Biochemist: The target is a DUF6194 domain-containing protein from Actinomycetota, with this sequence: MTETEILDHLRDLDDVVVQTAGPGDGSPEAAWGDSFATVGAGRSLAERGQPFTTVVTKDYPGFDAVSALSAPGRFRVNVQLDRATFRSSFGFAPREAGSHLDGIDFAESDVLLPHPTYAGQSWACVVLPGERTSDLLRDLVDRAHAAALARLARRAE

The starting minibinder is: GRRRRYRVVVRLNKQEDGTLQVIAQILYDNDDDDDEDVDEEEVMKEIREALEEEIKKLGLEEVTKEILEEILKRLRKYFPWIKRMAVVIYVPL

The two are predicted to dock like this:
Amino acid sequence: MTETEILDHLRDLDDVVVQTAGPGDGSPEAAWGDSFATVGAGRSLAERGQPFTTVVTKDYPGFDAVSALSAPGRFRVNVQLDRATFRSSFGFAPREAGSHLDGIDFAESDVLLPHPTYAGQSWACVVLPGERTSDLLRDLVDRAHAAALARLARRAE
Amino acid sequence: GRRRRYRVVVRLNKQEDGTLQVIAQILYDNDDDDDEDVDEEEVMKEIREALEEEIKKLGLEEVTKEILEEILKRLRKYFPWIKRMAVVIYVPL
Repeated sequence: MTETEILDHLRDLDDVVVQTAGPGDGSPEAAWGDSFATVGAGRSLAERGQPFTTVVTKDYPGFDAVSALSAPGRFRVNVQLDRATFRSSFGFAPREAGSHLDGIDFAESDVLLPHPTYAGQSWACVVLPGERTSDLLRDLVDRAHAAALARLARRAE
Repeated sequence: GRRRRYRVVVRLNKQEDGTLQVIAQILYDNDDDDDEDVDEEEVMKEIREALEEEIKKLGLEEVTKEILEEILKRLRKYFPWIKRMAVVIYVPL
């Protein structure tokens, strides 16, 4: 799965806006080149909720730099999981993540991993999705999308 | 009306090139929580307090009052983004 293919998949989901941060959109310059998928396409940026999936194309030194994303052609898809899915995927709860991240190679491609920074908030990731993870990742993204719609619907009451 | 269920977190890292990396984020305490009830003025007050505390803790005397105010101005500009992701800025010292 290429970066373009995941972004196109996200754009085809109901009520989704995919924003690639860049000049002129008000985003911080450090985020430029990264993409954010949110629900609530009829809402302003300020009114939309958190992204349920992001695509990151570079390292953030001192913060998020363990996936070697600054090497050419590398990207990481980040996806928010519900707690049950996170636990079934990794064998521990998001709250337990801090004691389970040692020894993980976060630069490894085509493997579902807990998010190196946000596993505690139930995020997972895949660097360069390939034959092993592309179908799984589509399924997890579709689940994250459905959960985001449900959260939005509850807030709109 | 909802009870507040988030924390404001600020990190500072001085870079080798002399710039200051500032990371500001909101961590929500609950899976179902979102940014709907996040008040900009309350968050910006907490960011200022967290910045002042980190500057003192790290002994960053080169962060003048003017630099602090510039950091806060830039972070307020990005408030819609802080509600949804960690915002990272780089500030020359």

Structural biologist: All structures and outcomes here are computed predictions, untested by experiment.

Biochemist: For the first step, does D37E+V88I make the binder stick better?

Structural biologist: No, predicted binding is far worse. Binder V88, on strand 3, rests against target A30 and Y60, while loop residue D37 has no steady partner. Each substitution adds a carbon, but the variant cannot be placed reliably, so contacts don't explain the loss. The start remains the running best.

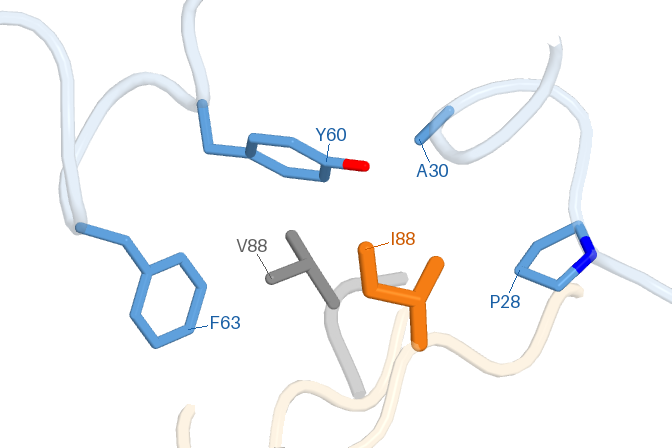
V88I beside target P28, A30, Y60 and F63, with the old side chain gray, the new one orange and target residues blue. These views use one predicted model apiece and draw its polar contacts as dashes; the text follows the consensus of the predictions, so the two can differ.

Biochemist: What happens to binding in the D35H+R84E variant?

Structural biologist: It likely drops sharply. Binder R84, on helix 2, lies against target L45 and hydrogen-bonds to its backbone, while D35 only grazes target R48 and G49. Shorter, negative glutamate may cover that leucine poorly, but there is no dependable complex to confirm it.

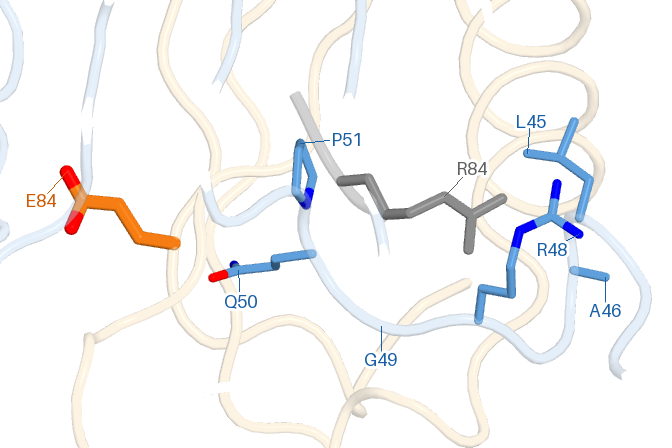
R84E, overlaid on the earlier pose, with target L45, A46, R48, G49, Q50 and P51.

Biochemist: If the running best acquires E36D+D37E+R84Y, which way does binding move?

Structural biologist: Far downward, most likely. These substitutions alter both binder E36, which forms a salt bridge with target R155, and the residue covering target L45. Where the new side chains sit is uncertain, so none can be singled out.

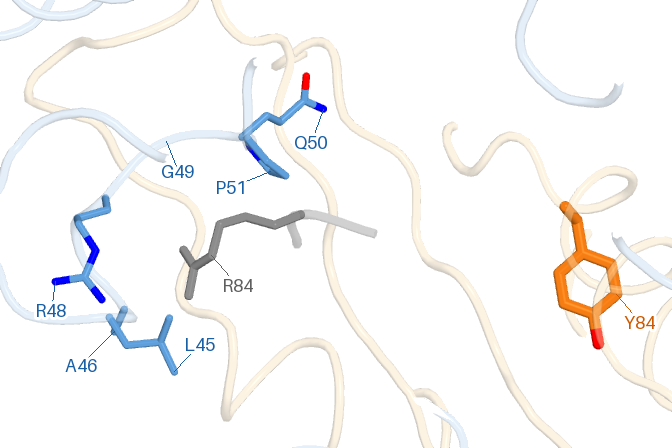
R84Y, overlaid on the earlier pose, with target L45, A46, R48, G49, Q50 and P51.

Biochemist: Does Y78H+A86G improve binding?

Structural biologist: No, it is predicted to weaken it. Binder Y78 lies against target S27 and P28; histidine keeps the proline contact and hydrogen-bonds to the target's G26 backbone. Binder A86 touches target F63, whereas glycine only skims target Y118. Losing that methyl group and loosening the loop may outweigh new contacts from binder M85 to target P51 and binder V88 to target F63.

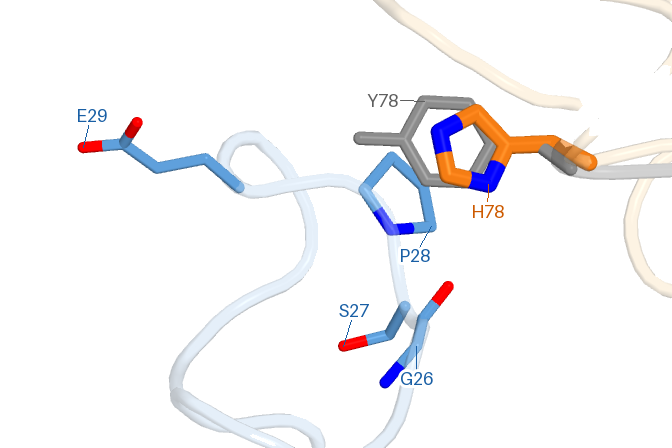
Y78H with target G26, S27, P28 and E29.

Biochemist: What happens with Q21R+K83M+V87A?

Structural biologist: Binding likely falls a long way. Binder Q21 and K83 hydrogen-bond to the target backbone at P61 and A46 respectively, and binder V87 meets target P28. Methionine cannot replace lysine's hydrogen bond, and alanine offers less surface, though without a trustworthy complex these are only possible causes.

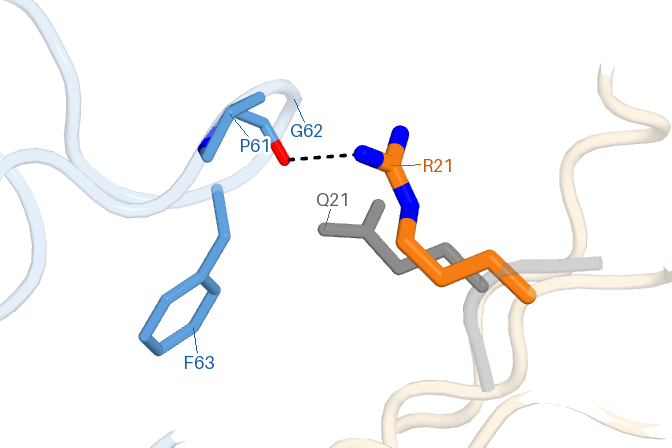
Q21R with target P61, G62 and F63.

Biochemist: Which direction would W81M+A86M+Y90L take binding?

Structural biologist: Steeply downward, most likely, with no settled binding position. Binder W81 spreads across target Q19, G26, S27, P28, F36 and L45, a surface that slender methionine probably cannot cover. Enlarging binder A86 could also crowd target F63, while binder Y90 starts with only glancing contacts. Their effects can't be separated.

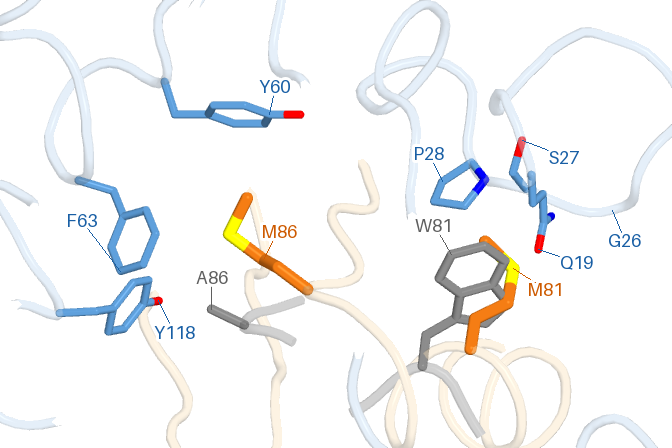
W81M+A86M with target Q19, G26, S27, P28, Y60, F63 and Y118.

Biochemist: Does the binder hold on better with Y78Q+V88Y?

Structural biologist: No, modelled binding is much worse. Glutamine removes the ring lying against target S27 and P28, and tyrosine may be too bulky for valine's place beside target A30 and Y60. Both are inferences from the old contacts, since the new arrangement is unresolved.

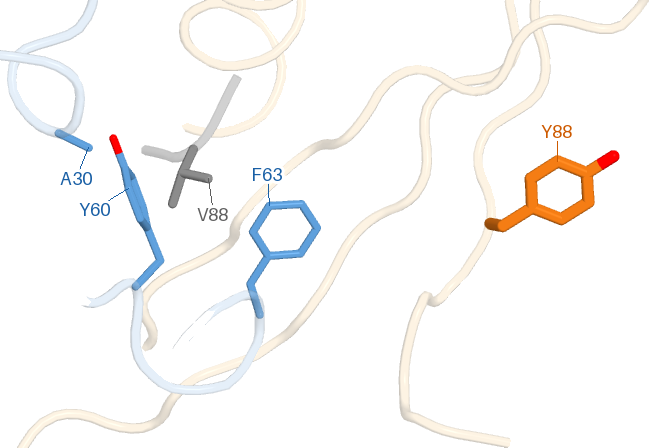
V88Y, overlaid on the earlier pose, with target A30, Y60 and F63.

Biochemist: What happens to binding with Y28F+R84Y?

Structural biologist: It likely goes up, and this becomes the running best. Binder Y84 keeps arginine's contact and backbone hydrogen bond with target L45, and also reaches target F36, T38 and P51. An aromatic ring plausibly suits this largely nonpolar patch. Binder F28 meets target Q50 as tyrosine did. Elsewhere, binder W81 gains target A21 and D25, while binder V87 leaves target P28. The contacts point to Y84, but it isn't isolated, and it also appears in the much weaker prediction of step 3.

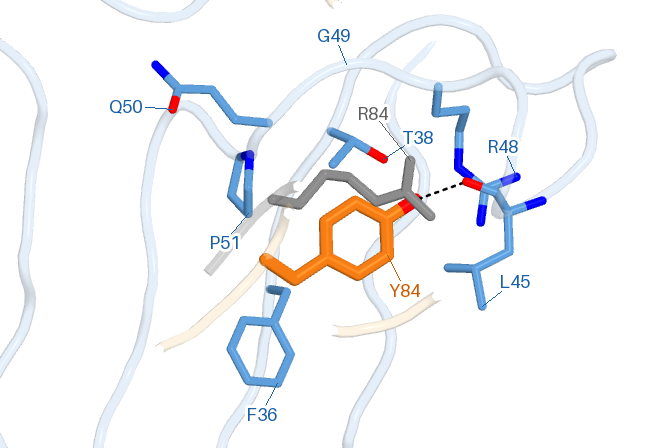
R84Y with target F36, T38, L45, R48, G49, Q50 and P51.

Biochemist: If that running best acquires E36D+V88I, where does binding go?

Structural biologist: Upward, most likely, and both are carried forward. Binder D36 keeps the salt bridge to target R155 and now nestles against target G49 and Q50, hydrogen-bonding to the latter's backbone. Binder V88 only brushes the target by this stage, whereas isoleucine presses against target Y60 and F63, perhaps filling a gap beside those rings. Both substitutions appear in earlier losing combinations, so their value seems to depend on context.

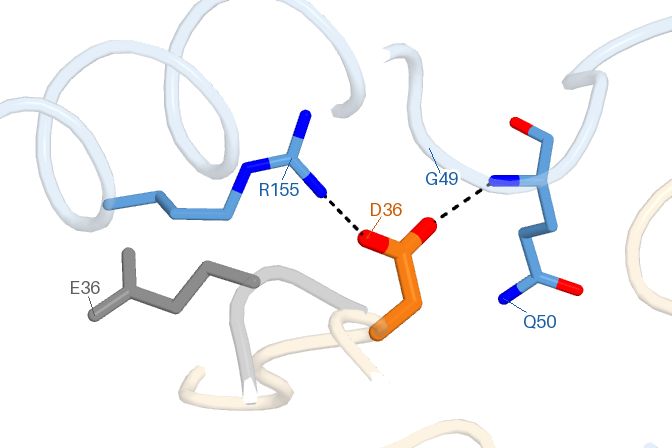
E36D, with the old binder overlaid on the new pose, beside target G49, Q50 and R155.

Biochemist: Does D37E+M85F tighten binding?

Structural biologist: No, predicted binding stays roughly level, and the running best stands. Binder E37 turns a marginal contact with target R155 into a salt bridge, and F85 covers target P28, A31 and F36 just as methionine does. An exposed salt bridge often adds little, because water competes for both charges.

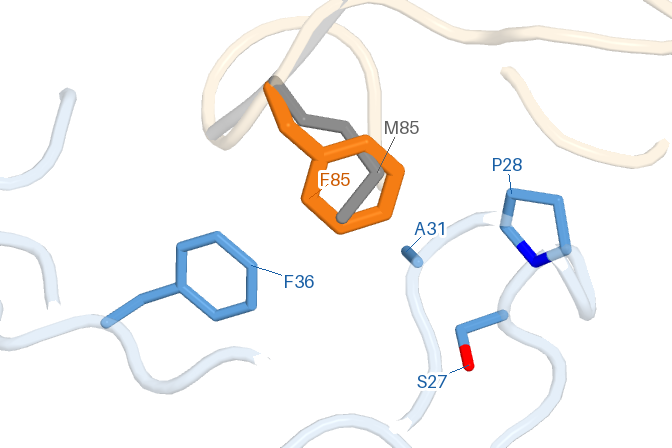
M85F with target S27, P28, A31 and F36.

Biochemist: What happens in the K57R+M85F variant?

Structural biologist: Binding likely stays put, so neither is kept. Binder position 57, on helix 1, has no steady target contact either way, and F85 again meets methionine's partners. This patch appears to accept either large hydrophobic side chain.

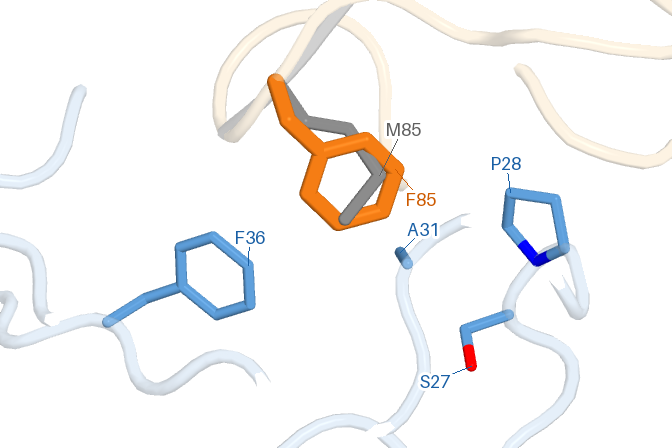
M85F beside target S27, P28, A31 and F36.

Biochemist: Which way would binding move with D31E+I88V?

Structural biologist: Far downward, most likely. Binder D31 forms a salt bridge with target R83, and glutamate keeps the charge but changes its reach. Valine trims the side chain touching target Y60 and F63. Either could spoil the fit, but no reliable complex emerges to tell them apart.

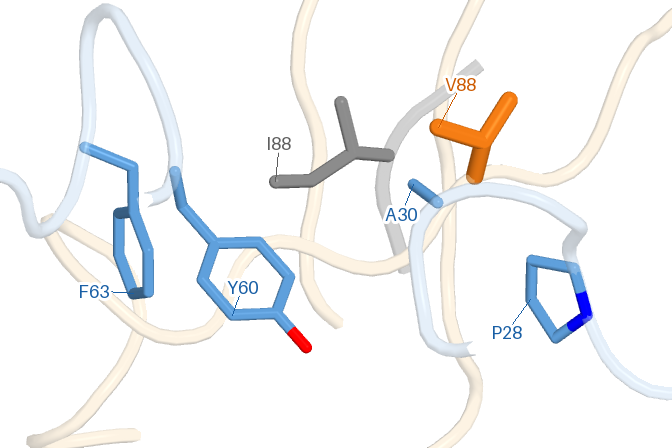
I88V, overlaid on the earlier pose, with target P28, A30, Y60 and F63.

Biochemist: Does K83D+M85A make the binder stick better?

Structural biologist: No, binding is expected to worsen. Binder K83 sits near the like charge of target R155, but it hydrogen-bonds to the target backbone at A46 and R48. Aspartate cannot donate those bonds and only grazes target Q50 and P51. Binder A85 keeps target F36 but loses P28 and A31. These losses probably outweigh any relief from repulsion.

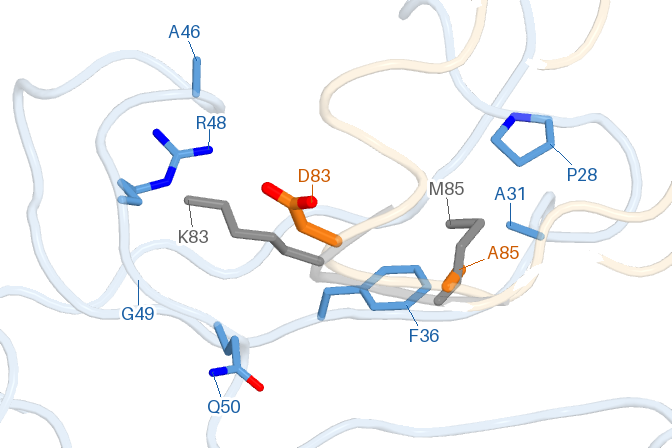
K83D+M85A with target P28, A31, F36, A46, R48, G49 and Q50.

Biochemist: What does D36H+D37K do to binding?

Structural biologist: It likely changes little, and the running best stays. Binder H36 gives up the salt bridge and the contacts with target G49 and Q50, but lies against target R155 and hydrogen-bonds to it. K37 loses a contact that is already faint. Negative charge here seems dispensable, perhaps because histidine supplies another polar interaction.

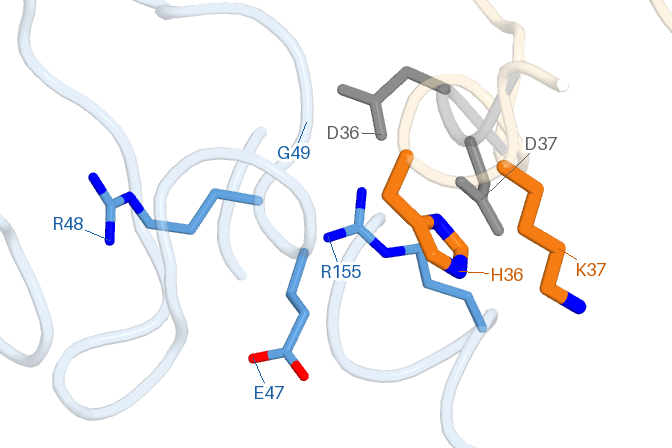
D36H+D37K, with the old binder overlaid on the new pose, beside target E47, R48, G49 and R155.

Biochemist: Suppose the running best acquires A24G+N30P+D37E. Where does binding go?

Structural biologist: Sharply downward, most likely. Binder N30 touches target Q80, while A24 and D37 make little or no contact. Proline restricts the loop and removes hydrogen-bond donors, and glycine may destabilize strand 2. The binder's shape could therefore suffer, though its placement is too uncertain to say.

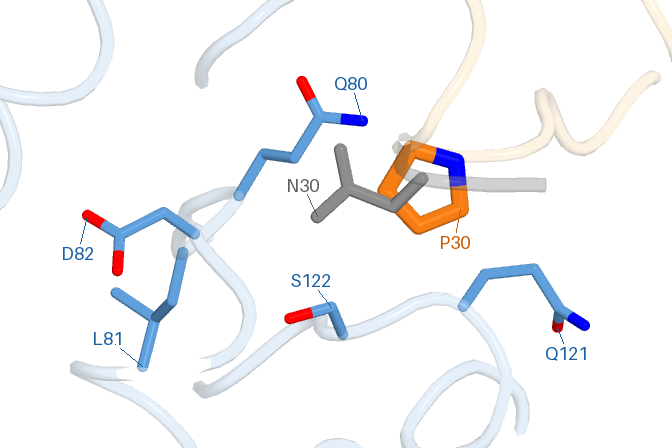
N30P, overlaid on the earlier pose, with target Q80, L81, D82, Q121 and S122.

Biochemist: Does N13D+D37G help?

Structural biologist: No, computed binding is far worse, with no clear docking position. Binder N13 only skims target G62, as binder D37 does target R155, so the contacts don't explain a loss this large.

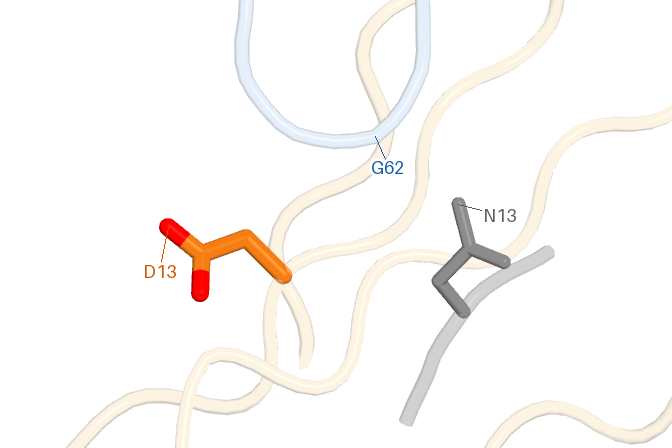
N13D, overlaid on the earlier pose, with target G62.

Biochemist: What happens with R11K+I67V+F79V?

Structural biologist: Binding likely rises, making this the running best. On strand 1, binder R11 leans on target F63, whereas lysine hydrogen-bonds to the target's G62 backbone. Binder positions 67 and 79, on helix 2, have no steady target contact before or after, but smaller side chains might adjust internal packing. No single substitution can take the credit.

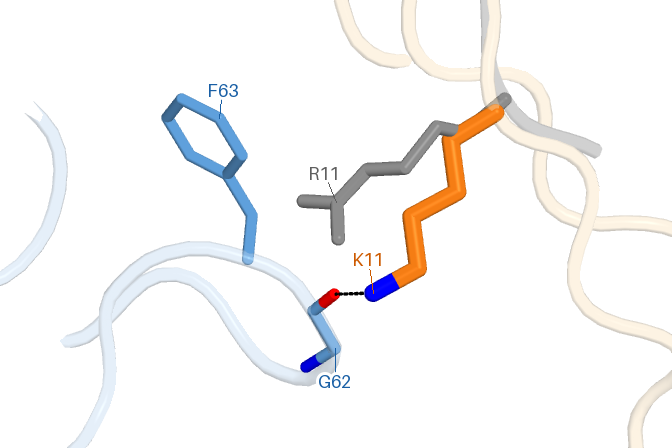
R11K with target G62 and F63.

Biochemist: Which direction would N30I+Y84E+A86G move binding?

Structural biologist: Downward, most likely. Binder N30 hydrogen-bonds to target Q50, Q80 and the Q121 backbone; isoleucine offers only packing, against target R83, P94 and Q121. Binder E84 keeps target F36 and P51 but loses T38 and L45, and G86 again gives up target F63. Lost hydrogen bonds, thinner packing and a charge in a nonpolar patch may all contribute.

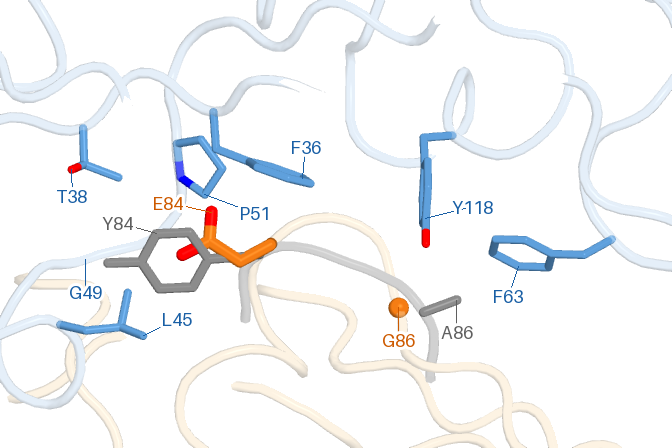
Y84E+A86G with target F36, T38, L45, G49, P51, F63 and Y118.

Biochemist: Which design is best overall?

Structural biologist: The one from step 17, carrying R11K+Y28F+E36D+I67V+F79V+R84Y+V88I. It is predicted to bind far better than the start, with a confidently modelled interface. Its sequence is: GRRRRYRVVVKLNKQEDGTLQVIAQILFDNDDDDDDDVDEEEVMKEIREALEEEIKKLGLEEVTKEVLEEILKRLRKYVPWIKYMAVIIYVPL

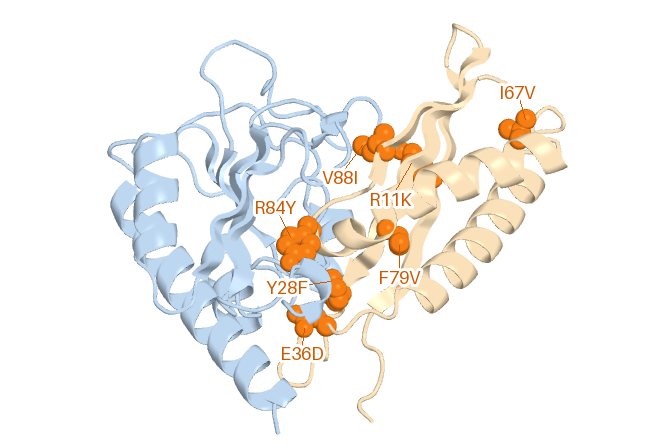
The final complex, with the target pale blue, the binder pale orange and side chains that differ from the start as orange spheres.

Biochemist: So what does this target want from a binder?

Structural biologist: The predictions favor aromatic side chains on helix 2: binder Y78 and W81 over the target loop around P28, and binder Y84 against target F36, T38, L45 and P51. Binder position 85 suits a large hydrophobic residue, either methionine or phenylalanine. Around target Y60 and F63, they favor modest nonpolar side chains, namely binder I23, A86 and I88.

They also favor hydrogen bonds around those patches. Binder K11, Q21 and K83 reach the target backbone, binder Q25 reaches target Y118, and binder N30 meets a cluster of target glutamines. Binder D36 and D37 pair with target R155, although histidine and lysine together are tolerated there.

The predictions discourage acids at binder positions 83 and 84, glycine at 86, proline or isoleucine at 30, and shrinking 78, 81 or 85. These warnings all come from combined substitutions, and even a conservative change can fare differently in different company.